Researcher: The starting design is a nanobody against a diguanylate cyclase from Rhodanobacteraceae.

Target: MADHRDLGGSVFVAELERAQAEATTLRSPLSLLVIDIDHFKQINDQHGHAIGDRCLIGFSEQLRHVFAGLGELPARLGGEEFAVLLPGHREAQATLRAEAFRVGLAAAAVVPELPELRIRVSIGVAEFTPERHTGNDAFLIEADRALYRAKYEGRDRVCPASMSRT

Nanobody: DVQLVESGGGLVQPGGSLRLSCAASGDISKIPIMGWYRQAPGKQRELVATISFHGFIDYADSVKGRFTISRDNAKNTVYLQMNSLRPEDTAVYYCNAVEFIGPNSEEDYWGQGTLVTVSS

This is the structural model for those sequences.
């Protein structure tokens, strides 16, 4: 998984740019998930930063396990913020993958010594469209906007960007 | 409702710099997207830059490398640093915020604008 510092963000943005160019050339679908861990500050406040860090490690391992397909790229963008690049996926397919991940994560004990601590996530999903996504950042912003809608509508859910547009 | 007040416009020579500020009435950390648009005389309002709540940034091609958008959540303010200004950057600059107002519904909020004039 990519490093969450500035360098990690630069590496993910570079790969996102490459994937958009490839999807354009091959006329193949490409989707993006942007993911926040719900209420992560509260986990840190209630259990301390050591437990919070273990949550991030366990979450990262789950993310890599689930999104291990050819060309799939899970990345950490910042503190509790993550992304997954999904080549070959239209929005509907990516939404189903995101929903399966969300449900599976909620059922997992990512910190084994605290088995009642369950992690919930909000997930935004966007599909690359070359006419609207002329640079890396437009595609990212659309997925991030969908993520915010998931948080706005109550968290612990997946929102595809197409629902927000109309 | 979000109220937005722009400031920092003025007259500047080509090659000069200006910094625009957009003060928001609400907590900008809870606004999904904020940005800057501009409207030159006789033209349509066009996107200059946007910033998402996670800090992802998009620029219009015409300003890439010259303009920088940023936000300060503690001050509820979004900035546009404009360097290497050109006469074609002359416009009224508007701050924008997008707010969700219900299921599948969004609303744009706009400031009153600040004039930037680039001329020798």
């Amino acid at each position: 998984m990519a490093d969450h510092r500035d360098l990690g963000g630069s590496v993910f943005v570079a790969e996102l740019e490459r994937a958009q160019a490839e999807a354009t050339t091959l006329r193949s679908p490409l989707s993006l998930l942007v993911i926040d861990i719900d209420h992560f500050k509260q986990i840190n406040d209630q259990h301390g930063h050591a437990i919070g860090d273990r949550c991030l490690i366990g979450f990262s391992e789950q993310l890599r396990h689930v999104f291990a397909g050819l060309g799939e790229l899970p990345a950490r963008l910042g503190g509790e913020e993550f992304a997954v690049l999904l080549p070959g996926h239209r929005e509907a397919q990516a939404t189903l993958r995101a929903e399966a991940f969300r449900v599976g994560l909620a059922a997992a004990a990512v910190v084994p010594e605290l088995p009642e601590l369950r992690i919930r996530v909000s997930i935004g999903v966007a599909e690359f469209t070359p006419e609207r996504h002329t640079g890396n950042d437009a595609f990212l912003i659309e997925a991030d906007r969908a993520l915010y809608r998931a948080k706005y509508e109550g968290r612990d859910r997946v929102c595809p960007a197409s629902m927000s547009r109309t | 409702d979000v109220q937005l007040v722009e400031s920092g416009g003025g007259l500047v020579q080509p090659g000069g710099s200006l910094r625009l500020s957009c003060a928001a009435s609400g907590d900008i950390s809870k606004i999904p997207i904020m940005g800057w648009y501009r409207q030159a005389p006789g033209k349509q309002r066009e996107l200059v830059a946007t910033i998402s709540f996670h800090g992802f940034i998009d620029y219009a091609d015409s300003v890439k490398g010259r303009f920088t958008i940023s936000r300060d959540n503690a001050k509820n303010t979004v900035y546009l640093q404009m360097n290497s200004l050109r006469p074609e950057d002359t416009a009224v600059y508007y701050c924008n915020a997008v707010e969700f107002i219900g299921p599948n519904s969004e609303e744009d909020y706009w400031g009153q604008g600040t004039l930037v004039t680039v001329s020798s």

Numbering each chain sequentially, how does it sit?

Modeller: It lies along the target helix carrying I141, D144, R145, Y148, R149 and Y152. CDR1 rests against the middle, CDR2 surrounds D144 and reaches the strand residues D36, L77 and E81, and CDR3 covers R145 through Y152. All structures and binding effects here are model predictions, not experimental findings.

Researcher: For round one, does S52R tend to improve or spoil binding?

Modeller: It is predicted to spoil it badly. S52 in CDR2 fits against the target's I141 and hydrogen-bonds to D144. With arginine, no reliable pose emerges. Its charge should suit aspartate, so I suspect it lacks room.

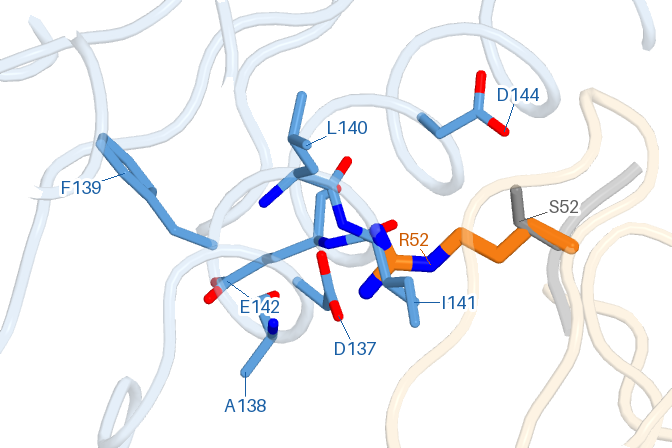
S52R overlaid on the earlier pose near target I141 and D144, with the old side chain gray, the new orange and target residues blue. Here and below, any dashes link polar atoms that lie close in one sampled model; a bond that most other predictions lack is treated as absent in the text.

Researcher: Is F53D+P103G worth synthesizing for tighter binding?

Modeller: No, it is predicted to bind far worse, with no dependable placement. F53 in CDR2 lies against the target's D144, Y148 and K151, while P103 in CDR3 only grazes the target. Trading an aromatic ring for an acid beside D144 is the likelier problem, though neither substitution is isolated.

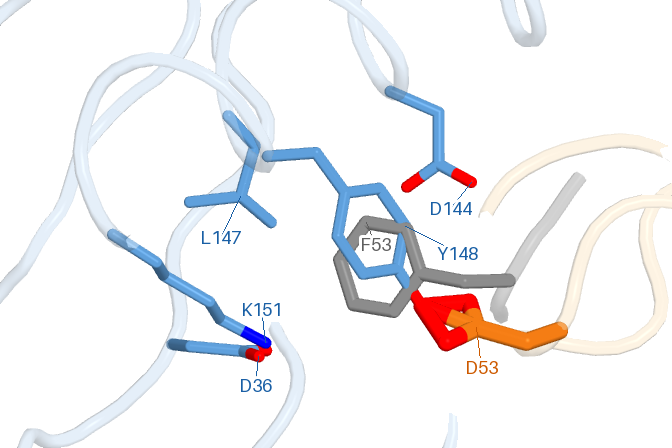
F53D with target D144, Y148 and K151.

Researcher: If we introduce I33R+F56A+D58Y, should we expect improvement?

Modeller: No, expect a steep decline and an uncertain pose. I33 in CDR1 contacts the target's I141 and R145, where another arginine could be repelled. In CDR2, alanine removes the ring covering target L77 and L140, and tyrosine adds bulk beside target D137 and A138. Any of these could be responsible.

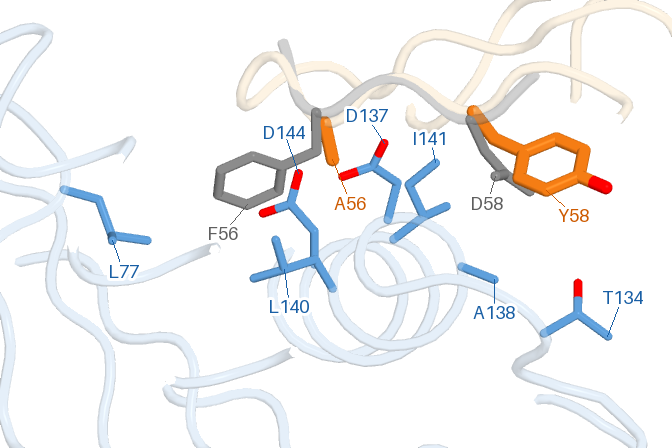
D58Y and F56A overlaid on the earlier pose near target L77, D137, A138 and L140.

Researcher: Does P32W+H54Y+F56H make the binder less effective?

Modeller: Yes, much less in the prediction, which finds no convincing pose. P32 in CDR1 rests on the target's Y148, and F56 covers a partly hydrophobic patch. H54 in CDR2 hydrogen-bonds to the target's D36, E81 and D144, an arrangement tyrosine probably cannot reproduce, but the three effects are entangled.

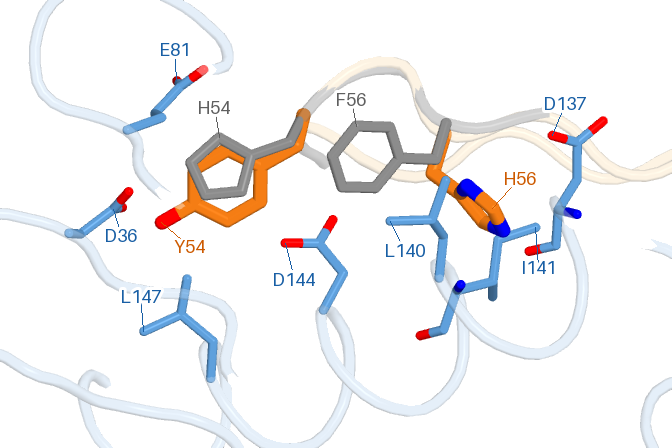
H54Y and F56H overlaid on the earlier pose near target D36, E81, L140 and D144.

Researcher: Would K30S+F100L+P103A help or hurt?

Modeller: It is predicted to hurt greatly, leaving the placement unresolved. K30 in CDR1 bonds to the target's Y148 through its backbone, and P103 makes little contact. F100 in CDR3 sits among target R145, Y148, R149 and Y152. Leucine may fit there poorly, although both other substitutions could disturb their loops.

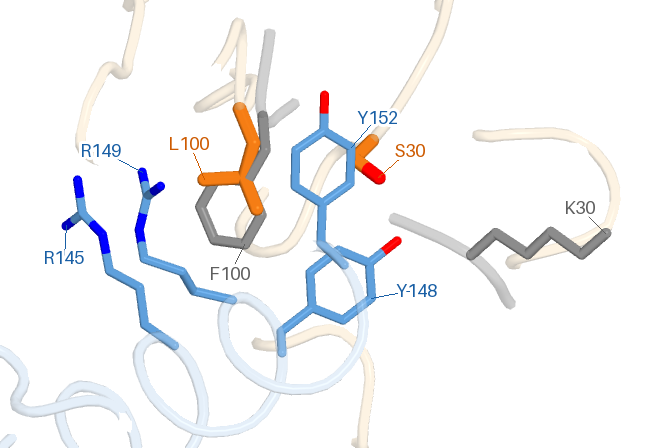
F100L and K30S with target R145, Y148, R149 and Y152.

Researcher: Is F100M worth making?

Modeller: Yes, predicted binding improves, and it becomes the working design. Methionine keeps the packing against target Y148, R149 and Y152 and the backbone bond to Y152, but leaves R145. The binder's N104 gains a backbone hydrogen bond to target E153, while I33 loses contact with I141. A flexible, unbranched side chain may let CDR3 settle better.

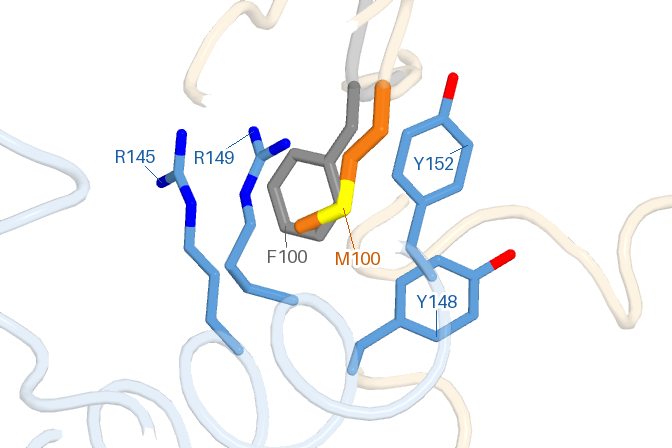
F100M with target R145, Y148, R149 and Y152.

Researcher: Should we expect a gain from adding S52V?

Modeller: No, expect a large loss, with no trustworthy pose. Valine is branched and lacks a hydroxyl to bond to the target's D144. Together with the arginine result, this suggests that the position needs something both small and polar.

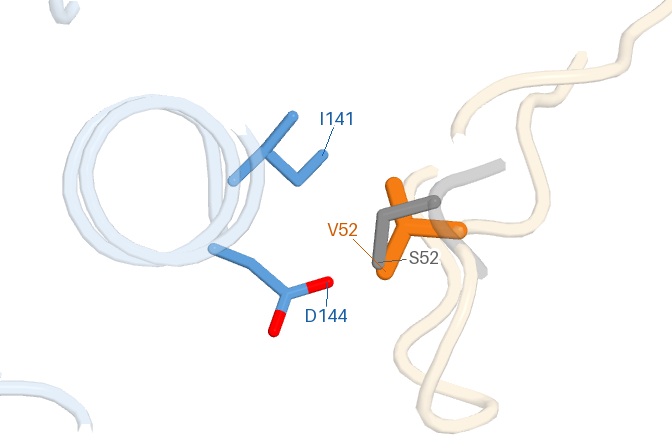
S52V with target I141 and D144.

Researcher: Does P32I weaken the binder?

Modeller: Yes, severely, according to the model. Isoleucine keeps contact with the target's Y148 and adds R145, and neighbouring CDR1 residues pick up contacts. However, hydrogen bonds disappear between binder K30 and target Y148, H54 and E81, and M100 and Y152. Proline may hold a loop shape that seats the whole nanobody.

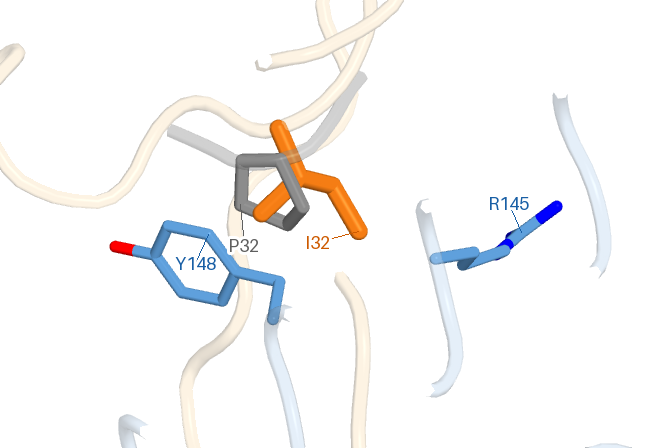
P32I with target R145 and Y148.

Researcher: Does P32W+Y59W improve or spoil binding?

Modeller: It is predicted to spoil it. W32 spreads over the target's I141, R145 and Y148, but the binder loses K30's bond to Y148, I33's contact with R145 and S52's with I141. In CDR2, position 59 loses a backbone bond to target N136, while I57 gains one to D137. The CDR1 rearrangement resembles that with isoleucine, so losing proline is a plausible cause.

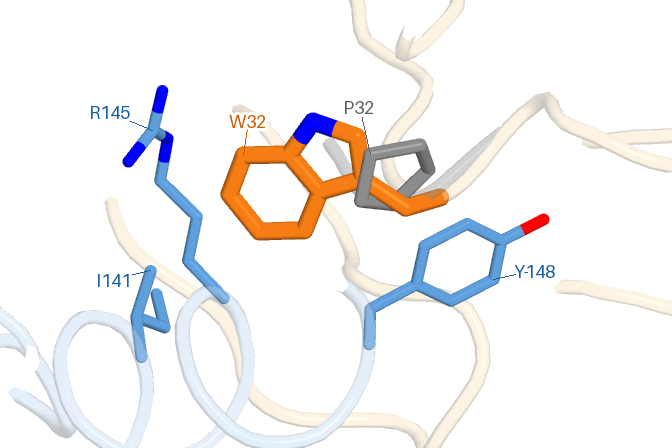
P32W with target I141, R145 and Y148.

Researcher: Is I57K worth synthesizing?

Modeller: Probably not, since predicted binding looks unchanged. Either side chain at this CDR2 position only brushes the target's D137 and I141, so lysine finds no salt bridge. The binder's H54 loses contact with target L147 at no evident cost. The working design still carries only F100M.

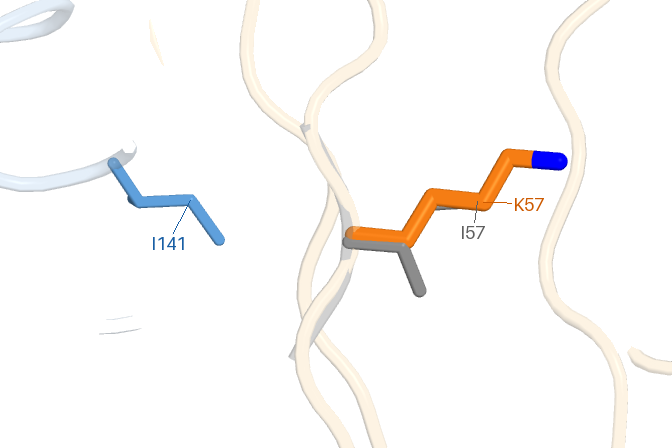
I57K with target I141.

Researcher: If we introduce I57K+I101V+N104G, should the binder improve?

Modeller: Yes, improvement is expected, and all three join the working design. K57 stays peripheral, and V101 in CDR3, like isoleucine, hardly reaches the target's Y152. G104 keeps the backbone bond to target E153 and adds one to T166, perhaps through glycine's flexibility. Since I57K alone is neutral, the gain probably involves the CDR3 substitutions, which cannot be separated here.

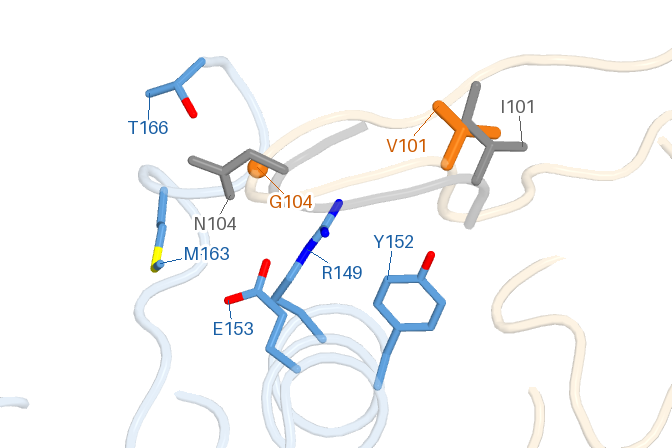
N104G and I101V with target Y152, E153 and T166.

Researcher: Does Y59W alone make it less effective?

Modeller: No, it is predicted to be about equally effective, and is not kept. Y59 has no persistent contact in this design, whereas tryptophan leans on the target's N136. Binder K57 and D58 gain hydrogen bonds to that target loop, but D58 stops packing against D137. This neutrality points to P32W as the cost in the earlier pair, although the background differs.

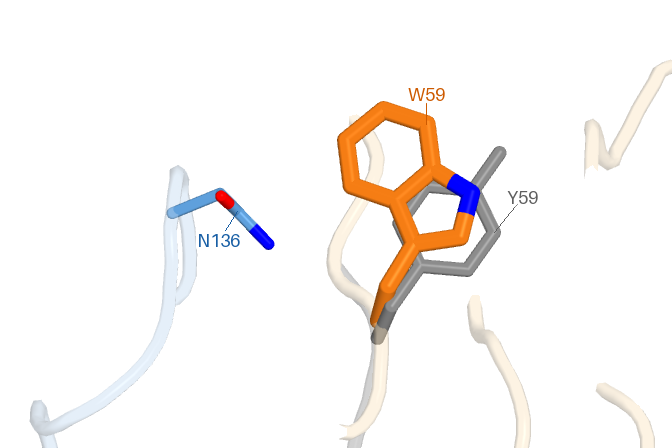
Y59W with target N136.

Researcher: Would F56H+S105E improve or spoil binding?

Modeller: It is predicted to improve it, so both enter the working design. H56 gives up phenylalanine's contacts with target L77 and I141, keeps L140 and D144, and hydrogen-bonds to E81. Binder H54 loses its backbone bond to D144. E105 in CDR3 retains serine's backbone bond to target R149 and brings negative charge near it. Either substitution could supply the gain, and histidine's acceptability here suggests it did not by itself undo P32W+H54Y+F56H.

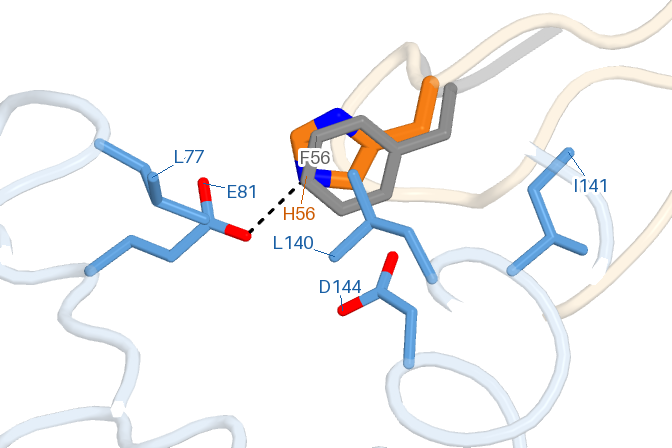
F56H with target L77, E81, L140, I141 and D144.

Researcher: Is E106A worth making?

Modeller: No, predicted binding is far worse and the pose becomes unreliable. E106 in CDR3 forms salt bridges with the target's R145 and R149, which alanine cannot do. The neighbouring E105 apparently cannot stand in.

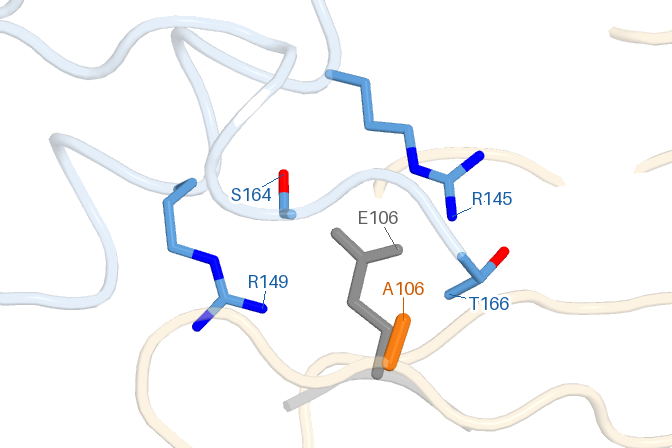
E106A overlaid on the earlier pose near target R145 and R149.

Researcher: Should we expect improvement from D58I?

Modeller: No, expect a sharp decline. Although D58 sits near the target's like-charged D137, it now hydrogen-bonds to the backbone of N136 and D137. Isoleucine packs against D137, A138 and I141 but cannot make those bonds, and binder S52 loses its packing against D144. Polar anchoring seems to matter more here than added hydrophobic contact.

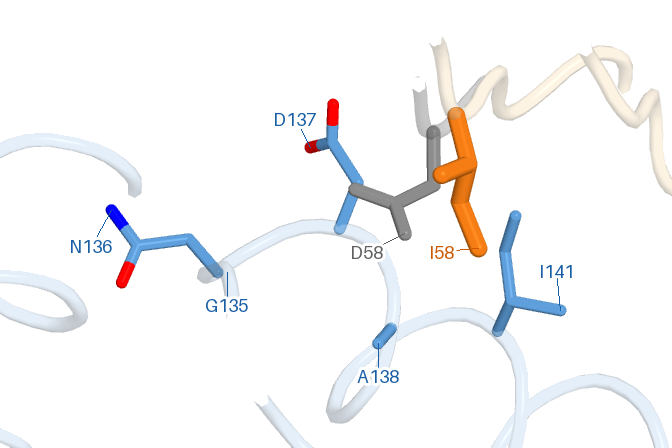
D58I with target N136, D137, A138 and I141.

Researcher: Which design comes out best overall?

Modeller: The one carrying F56H+I57K+F100M+I101V+N104G+S105E. It is predicted to bind far better than the start, with a confidently modelled interface.

Final sequence: DVQLVESGGGLVQPGGSLRLSCAASGDISKIPIMGWYRQAPGKQRELVATISFHGHKDYADSVKGRFTISRDNAKNTVYLQMNSLRPEDTAVYYCNAVEMVGPGEEEDYWGQGTLVTVSS

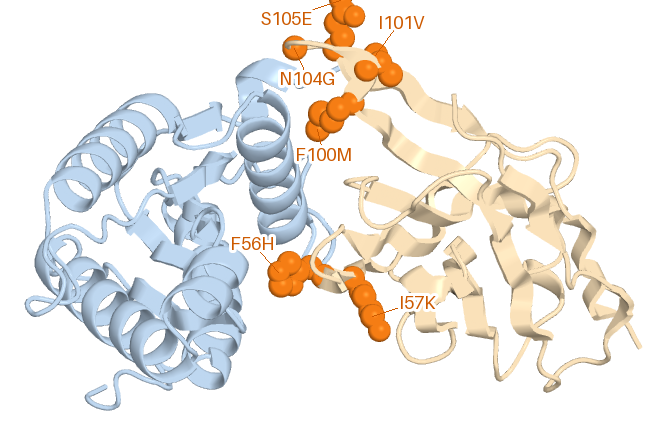
The final complex, with the target pale blue, the binder pale orange and side chains that differ from the start as orange spheres.

Researcher: What does this target want from a binder?

Modeller: Around its acidic D36, E81 and D144, the predictions favor compact hydrogen-bonding side chains in CDR2: serine at 52 and histidines at 54 and 56, with F53 covering target Y148 and K151. The histidines and F53 are less certain, having changed only in combinations. Binder D58 anchors the target's loop backbone, and P32 appears to keep CDR1 seated on Y148.

In CDR3, they favor methionine at 100 between the target's Y148 and Y152, backbone hydrogen bonds from G102, G104 and E105, and an acid at 106 for target R145 and R149. Binder positions 57 and 59 look tolerant. They argue against bulk or branching at 52, replacing P32, a hydrophobic residue at 58 and removing the charge at 106, even where a substitution adds contacts.